Interviewer: The target is the leucine-responsive regulatory protein from Actinoalloteichus: MDEINRAILREVQRDPRISYSSLGAAVGLSANAAGERLRRLTARGVVRLKVLVDPAATGQEVLQVLIDLRLRPEQDNARFEATVASFADIVEVHHVTGEFDYVVRAEPPDVAALDRLLRDLKERAGVAATSTRLILRPMSVVPGQRGRGSDRADTRRRTGS

The starting minibinder is: SRLTFTAYKRQEGGRFDAKILVRYDDGSRRYYLIKANHLTEEERERLDRIVERLVEIYRREAQ

Designer: Every structure and binding outcome here is a computational prediction, not a measurement.

Interviewer: What does L33I+L54K do to the binder?

Designer: Predicted affinity falls sharply, and no reliable pose emerges. In the starting design, strand residue L33 pairs its backbone with target T132, while helix residue L54 rests against target V111. Lysine may suit that nonpolar neighbor poorly.

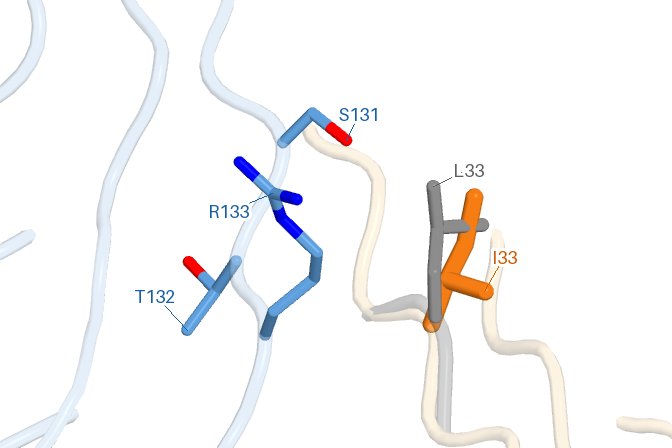
L33I overlaid on the earlier pose near target S131, T132 and R133, with the old side chain gray, the new orange and target residues blue. Dashes in these pictures mark polar contacts in a single prediction; the discussion ignores those that don't recur across predictions.

Interviewer: And Y31N+L33V+R46Q+R53T?

Designer: It ranks worse, with its placement uncertain. The edits touch both the strand pairing with target T130 and T132 and the helix contacts with target V62 and V111, so I cannot single one out.

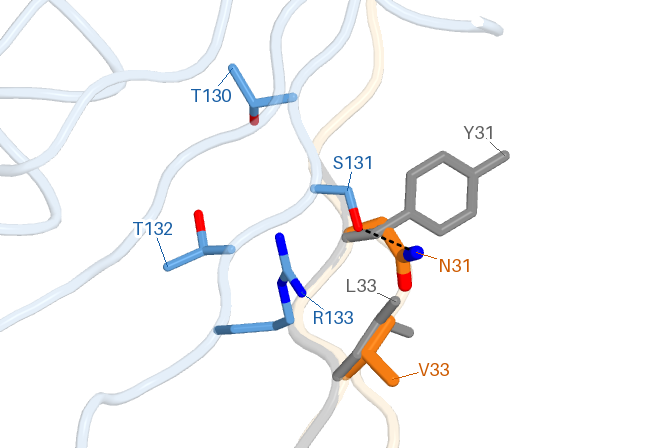
Y31N and L33V near target T130 through R133.

Interviewer: How about L33N+A36M+E61H?

Designer: This candidate comes out far behind in the prediction, without a dependable pose. Asparagine favors strands less than leucine does, which could outweigh removing binder E61's charge beside target D115.

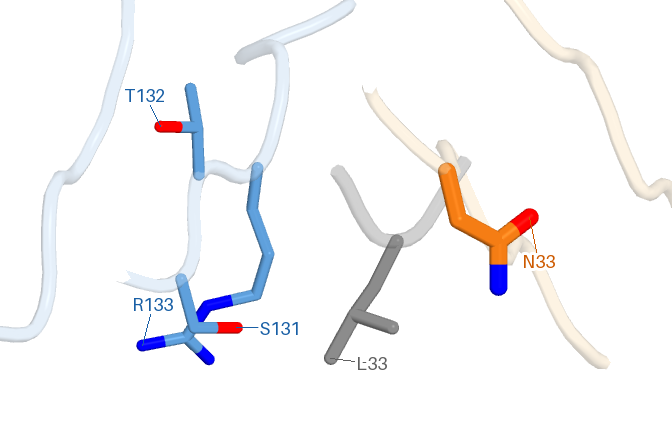
L33N near target S131, T132 and R133.

Interviewer: What about R30I+L47F+Y58F?

Designer: It underperforms in silico, and its position is unresolved. Isoleucine cannot keep R30's salt bridge to target D115, and phenylalanine may crowd the spot where L47 meets target L136.

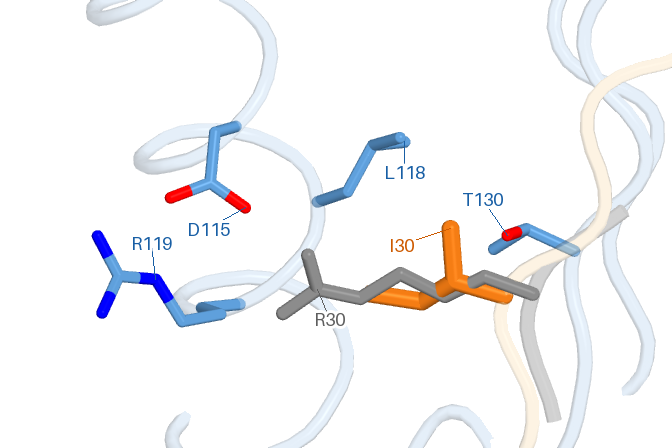
R30I near target D115, L118, R119 and T130.

Interviewer: And Y31W+A36Y+L39T+L54N?

Designer: It ranks far worse, with no trustworthy placement. Polar side chains replace the leucines touching target L136 and V111, plausibly weakening nonpolar contact. The starting sequence remains the best design so far.

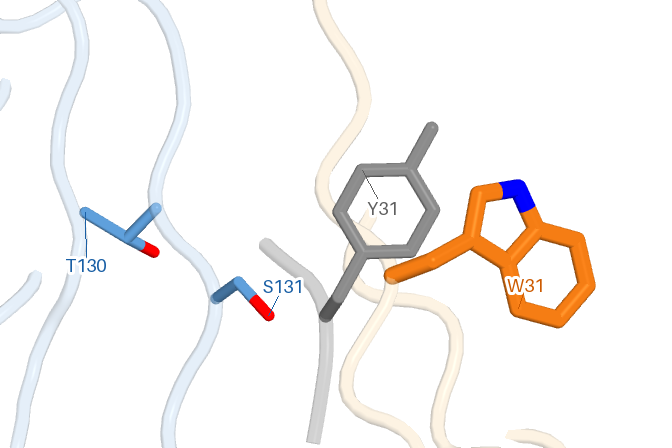
Y31W overlaid on the earlier pose near target T130 and S131.

Interviewer: What happens with Y32F+K35V?

Designer: Predicted affinity rises, and both edits carry forward. F32 keeps tyrosine's contacts with target L118 and T132, and shedding the hydroxyl may suit that largely nonpolar spot. Position 35 has no steady target contact either way, but binder Y58 gains a hydrogen bond to target D115.

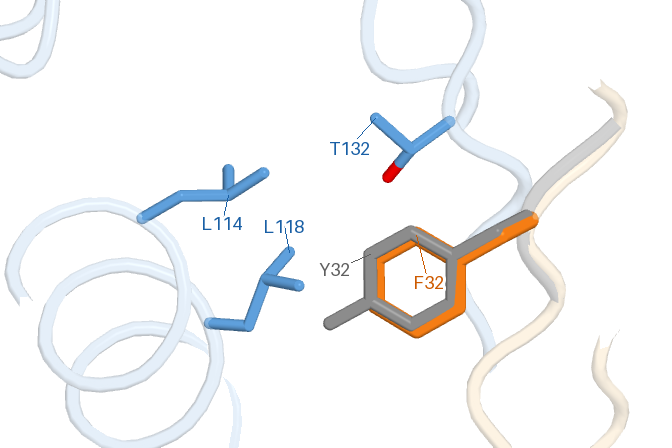
Y32F near target L114, L118 and T132.

Interviewer: Then R29V+R30Q+I34Y+L47F?

Designer: It ranks worse than the best design so far. V29 preserves the strand pairing and Y34 still meets target L134. However, Q30 loses the salt bridge to target D115, and F47 loses contact with target L136. Either loss could matter.

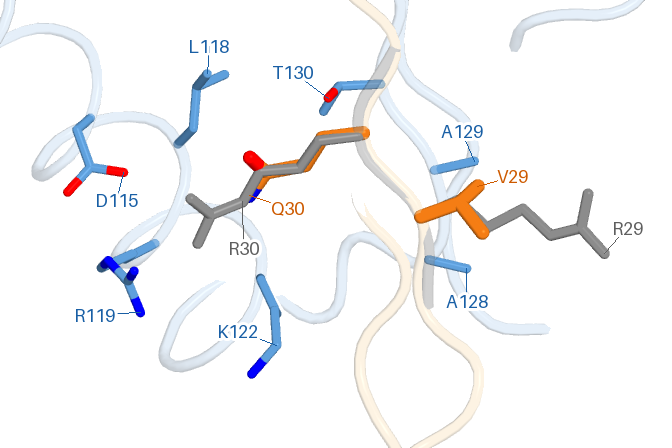
R30Q and R29V near target D115, L118, R119, K122 and A128 through T130.

Interviewer: How does S28L+L39M fare?

Designer: Predicted affinity falls steeply, leaving the pose in doubt. Small S28 sits against target K122 and A128, where leucine may be too bulky, though the change beside target L136 could also contribute.

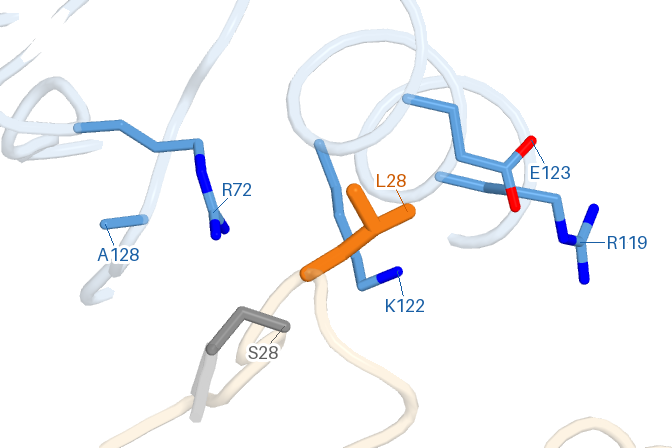
S28L overlaid on the earlier pose near target R72, R119, K122, E123 and A128.

Interviewer: And R29E+Y31T?

Designer: The ranking holds about level, so neither is kept. Both positions still hydrogen-bond to the backbone along target A128, T130 and T132. Such bonds need no particular side chain, which may explain the tolerance.

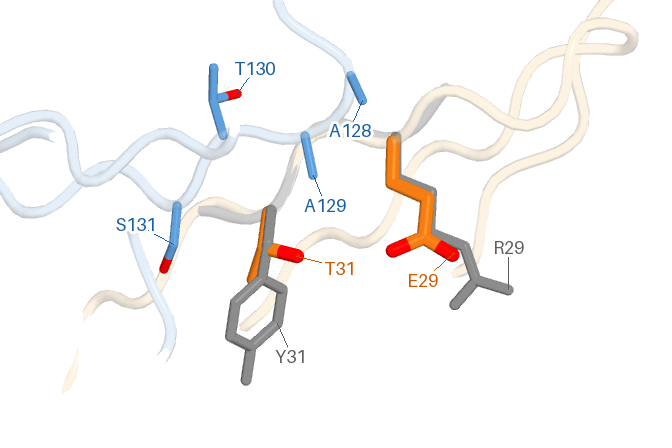
Y31T and R29E near target A128 through S131.

Interviewer: What of F32R+L33M+L47Q?

Designer: It underperforms badly in silico and finds no convincing pose. F32 and L47 lie against target L118 and L136, and charged or polar replacements probably suit those leucines poorly.

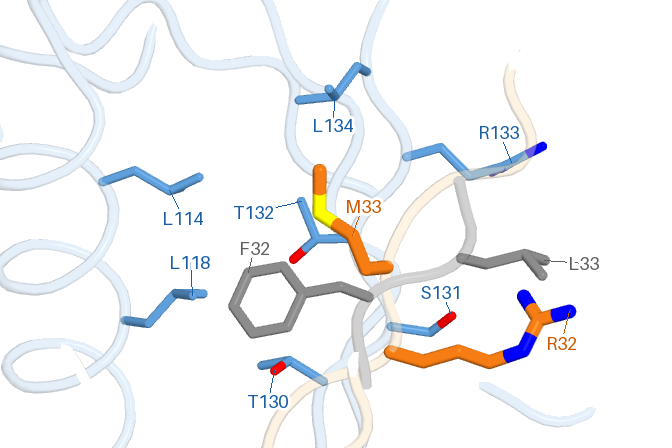
F32R and L33M overlaid on the earlier pose near target L114, L118 and T130 through L134.

Interviewer: And E43K+R46I?

Designer: Predicted affinity is essentially unchanged, and the pair is dropped. K43 turns a salt bridge with target R137 into a like-charge encounter, while I46 loses the hydrogen bond to target V62's backbone. Those interactions seem dispensable here.

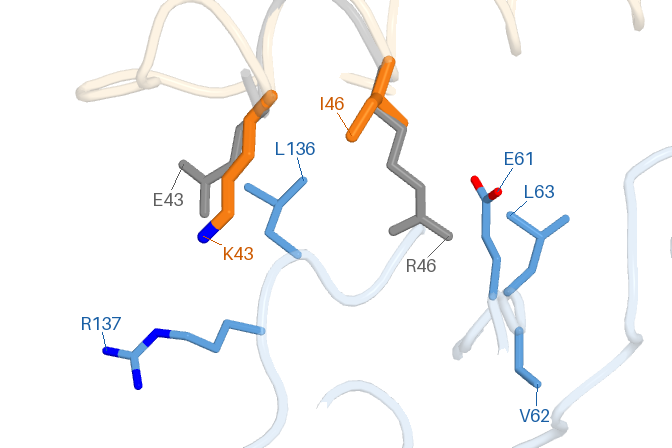
E43K and R46I near target E61, V62, L63, L136 and R137.

Interviewer: How about L33M+R46Y+I50F+Y58R?

Designer: It comes out well behind in the prediction, with no settled placement. I50 nestles among target L63, V111 and L134, where a ring may not fit. The edits also replace Y58, which hydrogen-bonds to target D115.

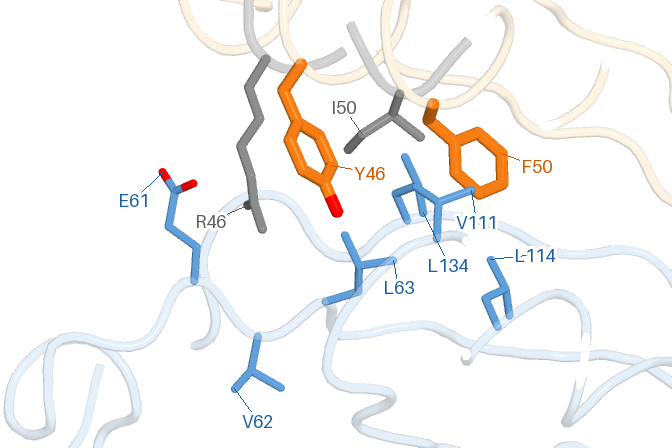
I50F and R46Y overlaid on the earlier pose near target E61, V62, L63, V111, L114 and L134.

Interviewer: What does R30F+L33I+I50V do?

Designer: It outperforms in silico and becomes the best design so far. F30 gives up the salt bridge to target D115 but lies against target L118, R119 and K122, without arginine's repulsion from R119. A ring can cover the nonpolar stems of those basic side chains. I33 keeps its pairing, V50 loses target L63, and F32 now reaches target L114. The edits share the credit.

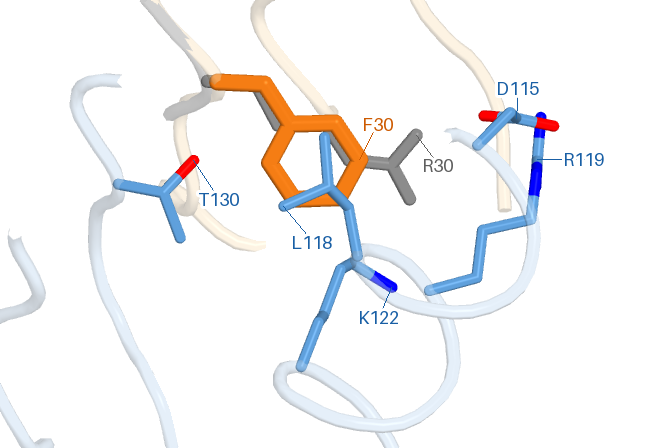
R30F near target D115, L118, R119, K122 and T130.

Interviewer: And R29H+F30L+L54D+Y58I?

Designer: Predicted affinity falls a long way, and the pose is unreliable. The rings at 30 and 58 are gone, and aspartate replaces the leucine against target V111. Any of these could be costly.

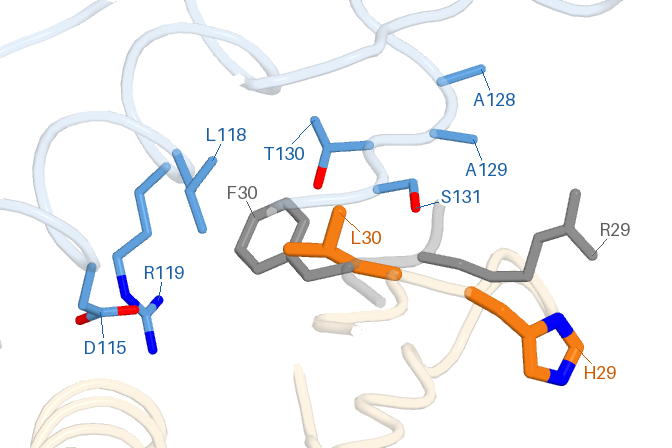
F30L and R29H overlaid on the earlier pose near target D115, L118, R119 and A128 through S131.

Interviewer: What about S28T+R29E+Y31T+I34L?

Designer: This ranks better, and all four carry forward. T28 adds a hydrogen bond to target R72, and E29 removes a positive charge near target R70. The strand pairing holds, although L34 only grazes target L134. R29E+Y31T was neutral earlier, so the gain may reflect the other edits or the changed background.

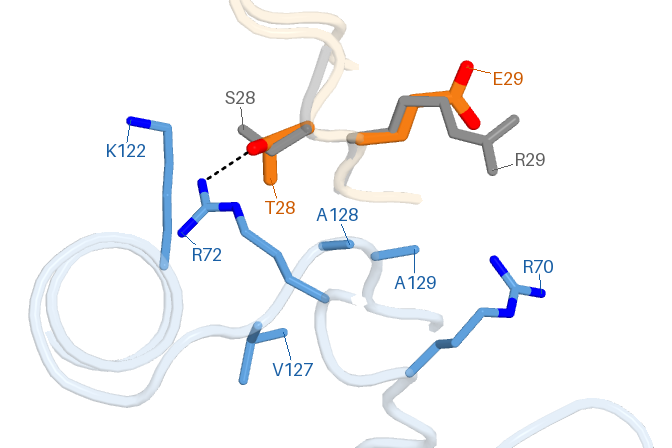
S28T and R29E near target R70, R72, K122 and V127 through A129.

Interviewer: Then E43D+R46F+L54K?

Designer: It ranks far worse. D43 keeps the salt bridge to target R137. F46 trades polar bonds with target E61 and V62 for contact with target L63, L134 and L136, and K54 gains a salt bridge to target D115. These contacts don't explain the drop, though burying lysine beside target V111 might.

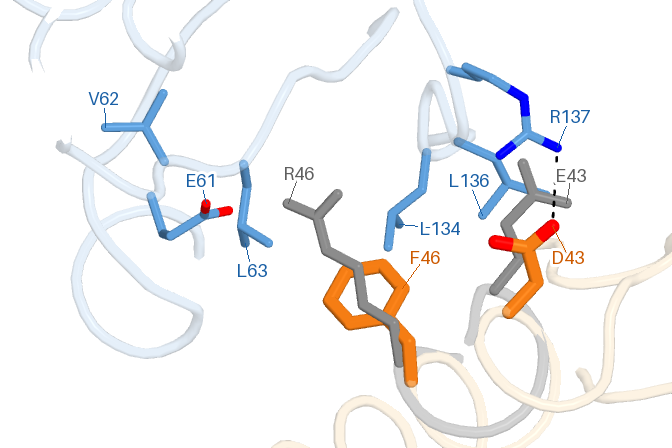
R46F and E43D near target E61, V62, L63, L134, L136 and R137.

Interviewer: And Y24D+L47T?

Designer: The candidate comes out behind in the prediction. D24 swaps a ring lying against target K122 for salt bridges with target R119 and K122, while T47 shifts from target L136 to L134. Exposed charge pairs may not repay the lost nonpolar contact.

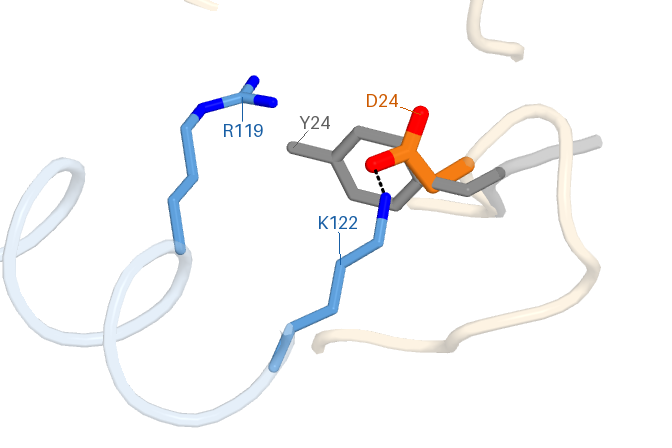
Y24D near target R119 and K122.

Interviewer: How does F30K+L54I fare?

Designer: Predicted affinity falls heavily. K30 restores a salt bridge to target D115 but keeps only target L118 from the ring's broad footprint. I54 scarcely reaches target V111, and binder T28, F32 and V50 also lose contacts, suggesting a looser fit.

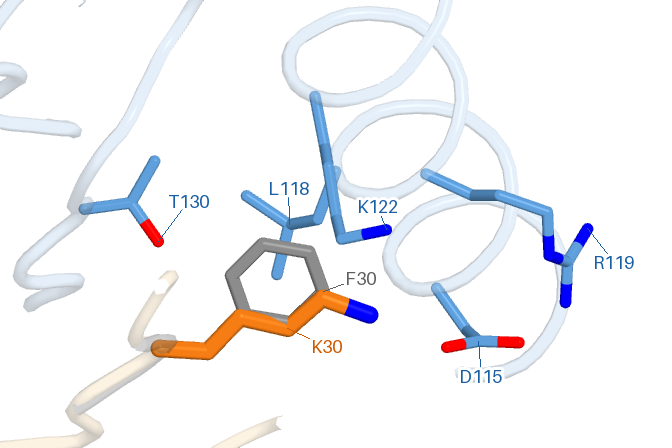
F30K near target D115, L118, R119, K122 and T130.

Interviewer: And L39Y+R46Q+E61R?

Designer: It outperforms in silico, and the edits are kept. On the binder's helix, R61 replaces repulsion from target D115 with a salt bridge, though it now meets target R119 as a like charge. Q46 exchanges its predecessor's polar bonds for contact with target L134, and Y39, like leucine, only brushes target L136. No edit's share is isolated.

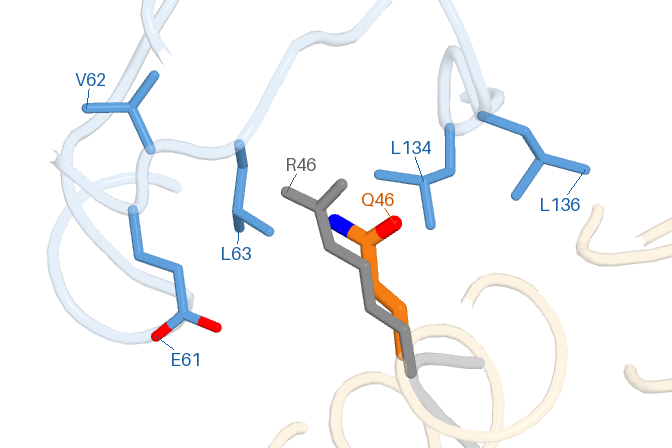
R46Q near target E61, V62, L63, L134 and L136.

Interviewer: Which design is best overall?

Designer: That one, which ranks far better than the start and has a confidently predicted interface: SRLTFTAYKRQEGGRFDAKILVRYDDGTEFTFILVANHYTEEEREQLDRVVERLVEIYRRRAQ

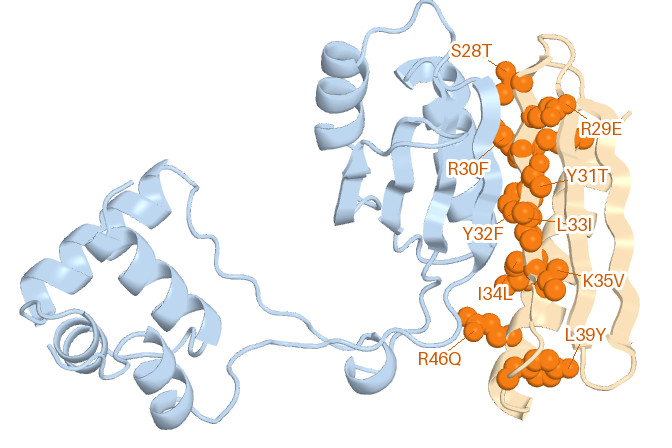
The final complex, with the target pale blue, the binder pale orange and side chains that differ from the start as orange spheres.

Interviewer: What does this target want from a binder?

Designer: The predictions favor a strand whose positions 29, 31 and 33 pair with the backbone of target A128, T130 and T132, with some freedom in their side chains. Between them, they favor phenylalanines at 30 and 32, covering target L114, L118 and the stems of R119 and K122. Nearby, Y24 and a small residue at 28 meet target K122, with D26 supplying an opposite charge.

On the helix, they favor aliphatic residues at 47, 50, 54 and 57 against target V111, L134 and L136, with Y58 and R61 engaging target D115.

They disfavor candidates that replace L47 or L54, add much bulk at 28 or 50, or trade the rings for charges, even when new salt bridges form. Since edits always came in groups, these preferences are inferences.